The site on this target, a Trm112 family protein from a Verrucomicrobiota bacterium, poses a problem of mixed chemistry: a binder must cover leucines, valines and prolines, many of them in loops, while accommodating the charged side chains and backbone groups among them.

Target sequence: MEETLLELLCAPLSHAALRMASSTELRQINSRIQQRLIRNRDGSILDIELDGSLLCESEKTCYPIRDGLPVLVPGEAFDWPLTS

Starting design, a 93-residue minibinder: SFRQIRAIVRALERLVRIIEKGSTSKLARTAAKVLRFVARELKRVLRERDRDRRRIERLIYIAASVAHRYFGSVGRPDLAREFERIANAFLNN

Co-folded model of the target and the binder:
């Protein structure tokens, strides 16, 4: 993802800054997806690994990247890091 | 509704014109490129009567993010708020 585009993205409701999840963070996220441990805000359990993710530090949430497209939909966000 | 999507397209095209008249910076060019891409995709949605709400929402939220950040950065948060109002007529329906 281009740095200029990333600079223009923000969380959909809070407008807080986003950053790209690191490769280590993405591997951790995808491990938990494989274990069916991630539920999005719509209530769906994620079962398909992500190509990338945008992390909102202030919200403690992630937004998926699918097919190269940031999914900035509030209902598709999920908590990260997991607290329980 | 397609009526709400048409209103969003018109708003996006207006925002693109404002960006292009106001700046040639890399940030402005990227913002205009993204908003123009979303407008084209929403025009396709209208033309093909595509009812995939999730895909439409994804496009609208990208545009809202770009408008918020860009117009906030150039001292025109009023333009971002107006777009968000128009977008929310669809998103909250």
């Amino acid at each position: 993802m281009e740095e200029t585009l990333l600079e223009l993205l923000c969380a959909p409701l809070s407008h807080a800054a986003l950053r790209m999840a690191s490769s280590t963070e993405l591997r951790q996220i995808n491990s938990r997806i494989q274990q069916r441990l991630i539920r999005n805000r719509d209530g769906s359990i994620l079962d398909i690994e992500l190509d990338g993710s945008l992390l909102c530090e202030s919200e403690k949430t992630c937004y998926p990247i699918r097919d190269g497209l940031p999914v900035l939909v509030p209902g598709e966000a999920f908590d990260w890091p997991l607290t329980s | 509704s397609f009526r709400q999507i048409r209103a969003i397209v018109r708003a996006l095209e207006r925002l693109v014109r404002i960006i292009e008249k106001g700046s040639t910076s890399k940030l402005a060019r990227t913002a205009a490129k993204v908003l123009r891409f979303v407008a084209r995709e929403l025009k396709r949605v209208l033309r093909e009567r595509d009812r995939d709400r999730r895909r439409i929402e994804r496009l609208i939220y990208i545009a809202a993010s770009v408008a918020h950040r860009y117009f906030g950065s150039v001292g025109r948060p009023d333009l971002a708020r107006e777009f968000e109002r128009i977008a929310n007529a669809f998103l909250n329906n």

All structures and binding effects are computed by structure prediction, and none is measured. Each variant is compared with its parent, the best design up to that point. Replacements always refer to binder residues.

The first variant, R69E, replaces a helix 3 arginine that lies against target L8 and C10. Its predicted engagement is greatly reduced, and no reliable pose emerges. Charge reversal may be unfavorable beside a target segment that includes E7. The parent is retained.

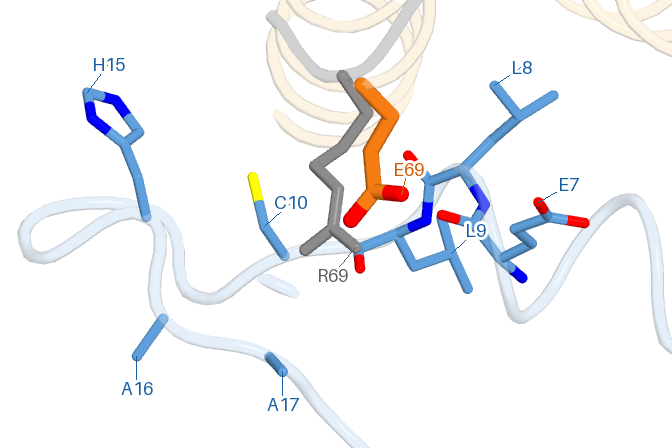
R69E overlaid on the parent's pose near target E7 to C10 and H15, with the old side chain gray, the new one orange and target residues blue. Here and below, any dashes link polar atoms that lie close in one sampled model; the discussion ignores those that don't recur across predictions.

I62Y replaces a helix 3 isoleucine that touches only target P70. This variant is predicted to bind much more strongly and becomes the parent. The tyrosine reaches target L9 and L69 as well as P70, suggesting that its ring covers more of this nonpolar patch. Binder Y70 also gains contact with target L8, while binder R54 loses a salt bridge to target D42 and binder R58 approaches the like-charged target R66.

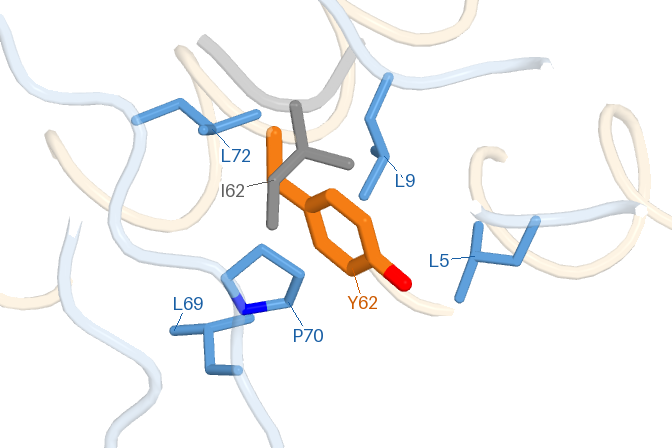
I62Y beside target L5, L9, L69, P70 and L72.

Y61L+S65I alters two helix 3 residues: Y61 rests on target P12, L72, V73 and P74, and S65 hydrogen bonds to the backbone of target C10. The pair seems to strongly disfavor complex formation in the model and is dropped. The pose shifts, placing L61 on target L8 and I65 on target L5. Loss of the ring, the hydroxyl or both could be responsible.

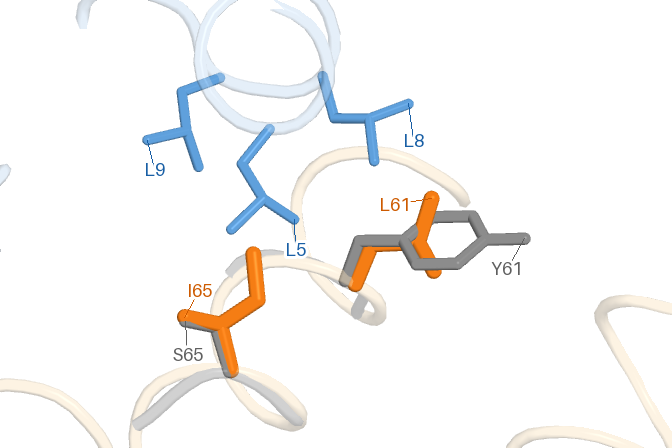
Y61L+S65I near target L5, L8 and L9, with the parent overlaid on the variant's pose.

Y62L removes the ring that spans target L9, L69 and P70. Predicted binding is essentially unaltered, and the parent stays. Leucine keeps only P70, while binder A31 gains contact with target L8. An aromatic ring thus appears dispensable here, although the contacts do not clearly explain why leucine fares better than the original isoleucine.

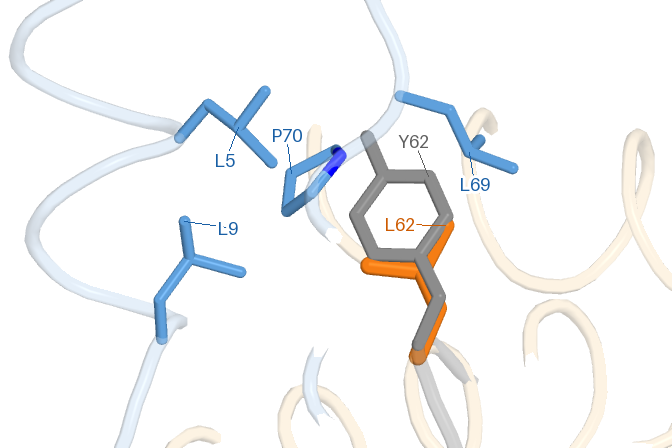
Y62L beside target L5, L9, L69 and P70.

L27M+Y61F replaces a helix 2 leucine touching target L8 and removes the hydroxyl from the ring lying on target P12 and L72 to P74. Computed affinity stays about level, so neither replacement is kept. M27 reaches target T4, E7 and L8, and F61 preserves all of the tyrosine's contacts, which suggests that the hydroxyl contributes little.

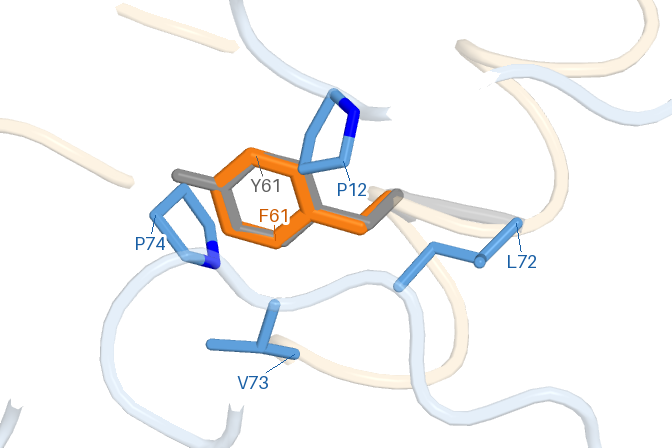
Y61F against target P12, L72, V73 and P74.

R58S+Y62I restores the original isoleucine on the target L9, L69 and P70 patch and shortens a helix 3 arginine. That arginine lies along target L69, V71 and V73, pairs with target E76 and sits near target R66. The binder is expected to bind about as tightly, and the parent stands. S58 only grazes the target, I62 touches target L69 and P70, and binder Y70 leaves target L8. Because I62 alone is much poorer than Y62, R58S appears to compensate, perhaps by relieving repulsion from target R66.

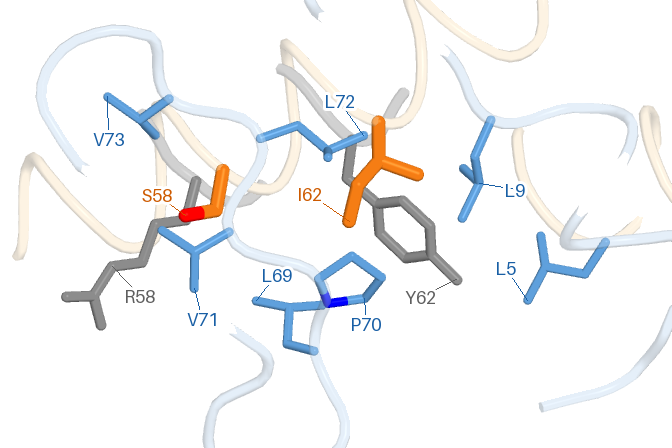
R58S+Y62I beside target L5, L9 and L69 to V73.

Y61L, now alone, replaces the ring that covers target P12, L72, V73 and P74. Predicted engagement is sharply reduced, and the variant is discarded. Leucine retains L72 and V73 but loses both prolines, and a new hydrogen bond from binder R69 to the target E7 backbone does not make up the difference. Together with the phenylalanine result, this points to a need for a flat ring that reaches both prolines.

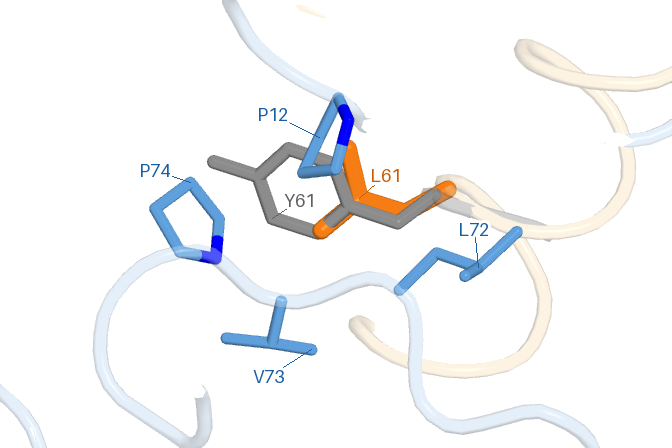
Y61L against target P12, L72, V73 and P74.

T30N+Y62I combines the isoleucine on the target L9, L69 and P70 patch with replacement of a helix 2 threonine that contacts target T4, L5 and L8. The variant is predicted to bind far more weakly and is not kept. N30 merely brushes T4 and L8, I62 holds only P70, and binder R58 loses its salt bridge to target E76. Asparagine may suit this largely nonpolar surface poorly, but Y62I alone could account for the decline.

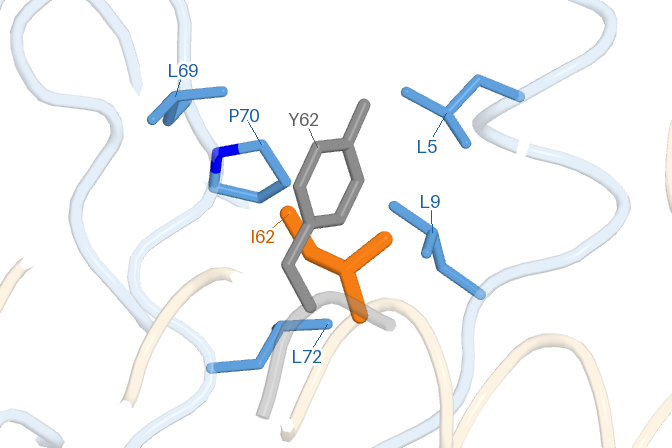
Y62I, from T30N+Y62I, beside target L5, L9, L69, P70 and L72.

L27S+Y62E puts polar side chains in place of the leucine on target L8 and the tyrosine on target L9, L69 and P70. In the model, the pair strongly disfavors complex formation, leaving the parent in place. S27 scarcely reaches the target, and E62 touches only P70. A carboxylate is probably costly to bury there, although the two effects cannot be separated.

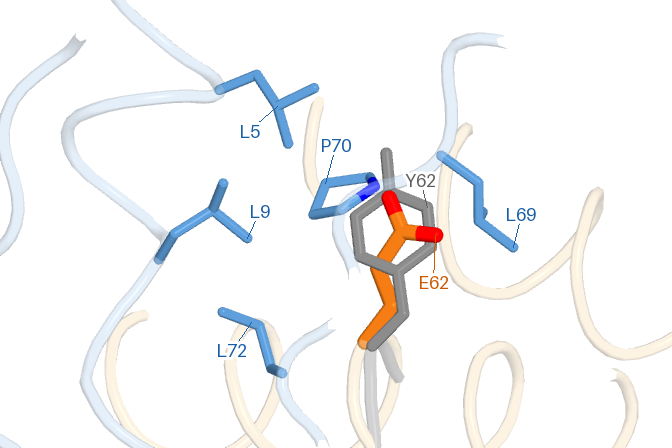
Y62E, from L27S+Y62E, beside target L5, L9, L69, P70 and L72.

Y62W enlarges the ring facing target L9, L69 and P70. Modelled binding is about the same, and tyrosine is retained. Tryptophan contacts L69 and P70, while binder R69 picks up target L9 and binder A31 replaces binder Y70 among the contacts of target L8. The patch seems to accept hydrophobic side chains of quite different sizes.

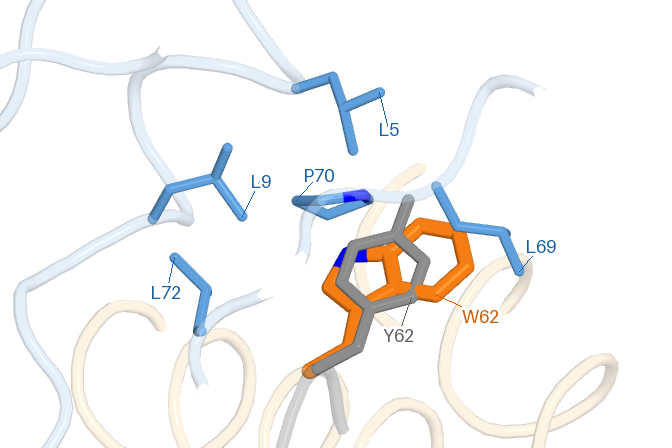
Y62W beside target L5, L9, L69, P70 and L72.

R69M substitutes a neutral chain for the binder arginine on target L8 and C10. Predicted affinity falls steeply, and the parent is unchanged. Methionine keeps both contacts and adds target L9, so lost packing does not explain the result. Since glutamate also fares poorly, arginine's positive charge or its ability to donate hydrogen bonds probably matters.

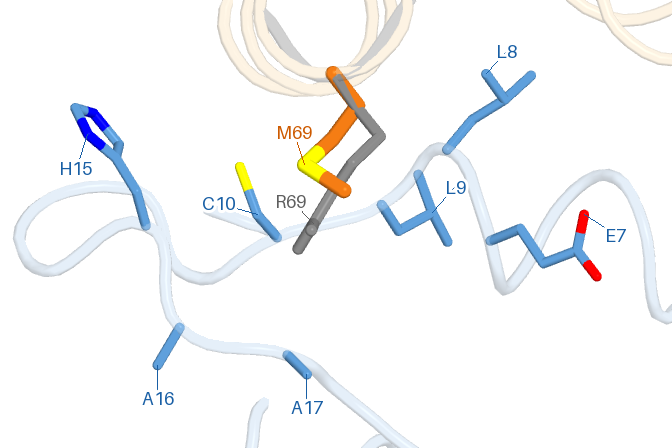
R69M near target E7 to C10 and H15 to A17.

Y62D places a short acidic side chain where tyrosine meets target L9, L69 and P70. The binder is expected to bind far less tightly, and the replacement is dropped. Aspartate reaches only P70, although binder R54 regains its salt bridge to target D42. This single replacement supports the inference that the patch tolerates negative charge poorly.

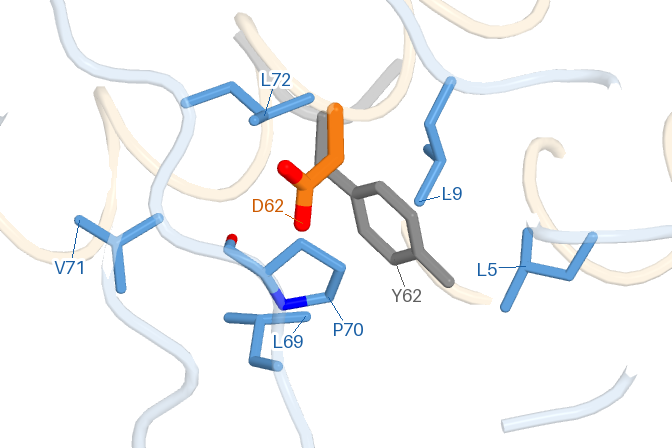
Y62D beside target L5, L9 and L69 to L72.

E84T replaces a helix 4 glutamate that, in the parent, makes only marginal contact with target H15. Predicted engagement is comparable, and the parent is kept. Threonine forms no persistent contact with the target, consistent with a peripheral position.

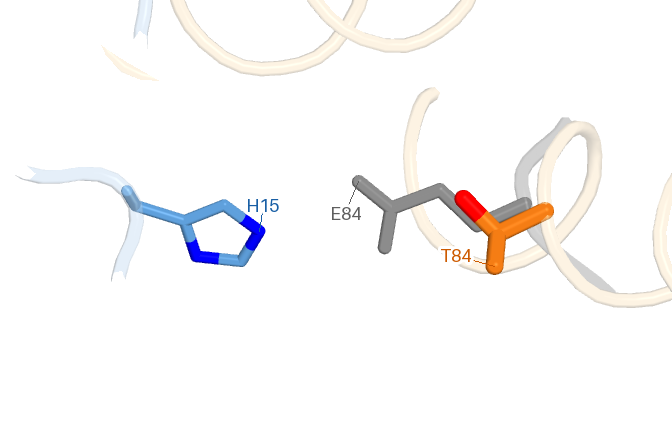
E84T near target H15.

V66R+Y70E introduces charges at two helix 3 positions that both rest on target L8. The variant is predicted to bind much more weakly and is set aside. No dependable pose is obtained. Surrounding a leucine with charged groups is plausibly unfavorable, but neither replacement is tested alone.

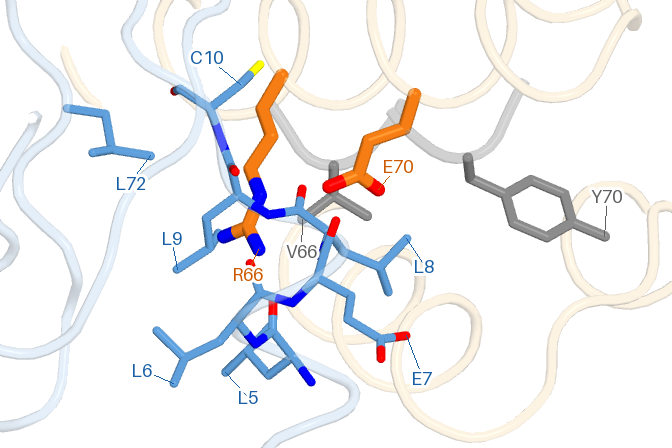
V66R+Y70E overlaid on the parent's pose near target L5 to C10 and L72.

E57D shortens a helix 3 glutamate that only skims target V73. The replacement seems to strongly disfavor the modelled complex and is not adopted. It yields no convincing pose, which so slight a contact does not explain. Aspartate's lower helix propensity is one possible cause.

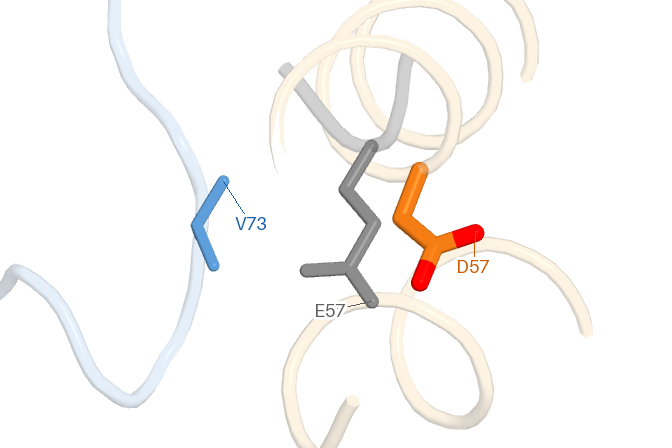
E57D overlaid on the parent's pose near target V73.

L27K+L79I replaces the helix 2 leucine on target L8 and a helix 4 leucine with no persistent target contact. Predicted binding is enhanced, and both replacements are carried forward. K27 still lies against L8, and I79 remains off the interface. Lysine may keep that packing through its aliphatic stem while adding a positive charge near target E2 and E7, but the contacts do not explain the gain, and neither replacement can be credited alone.

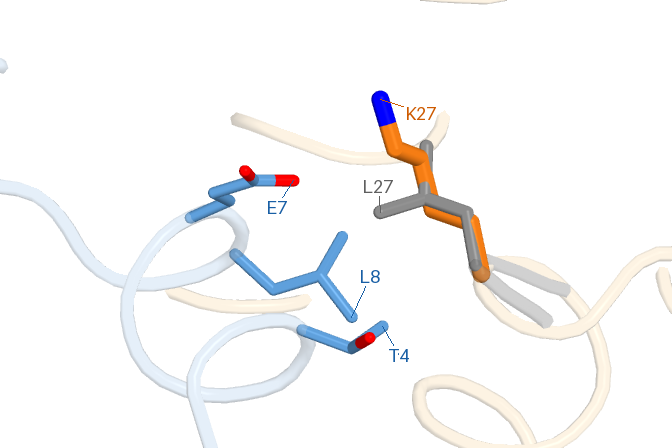
L27K, from L27K+L79I, near target T4, E7 and L8.

The best design overall carries L27K+I62Y+L79I. It is predicted to bind far better than the starting design, with a confidently modelled interface.

Final sequence: SFRQIRAIVRALERLVRIIEKGSTSKKARTAAKVLRFVARELKRVLRERDRDRRRIERLIYYAASVAHRYFGSVGRPDIAREFERIANAFLNN

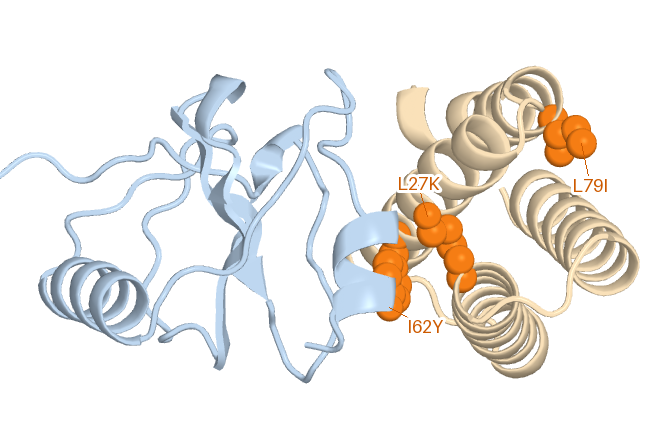
The final complex, with the target pale blue, the binder pale orange and side chains that differ from the start shown as orange spheres.

The predictions favor a binder whose helix 3 carries the interface. Position 61 calls for an aromatic ring spanning target P12 and L72 to P74. Position 62 prefers tyrosine, tryptophan or leucine by target P70, with acidic residues, and isoleucine alongside binder R58, faring much worse. Position 69 favors arginine, which in the final model contacts target L8 and hydrogen bonds to the target L9 backbone. Binder S65 bonds to the target C10 backbone, and binder T30, V66 and Y70 cover target L8; these are worth preserving, although each is tested only in combination. Binder positions 27, 58 and 84 appear more permissive. The predictions argue against leucine at 61, methionine or glutamate at 69, aspartate at 57, and paired charges at 66 and 70.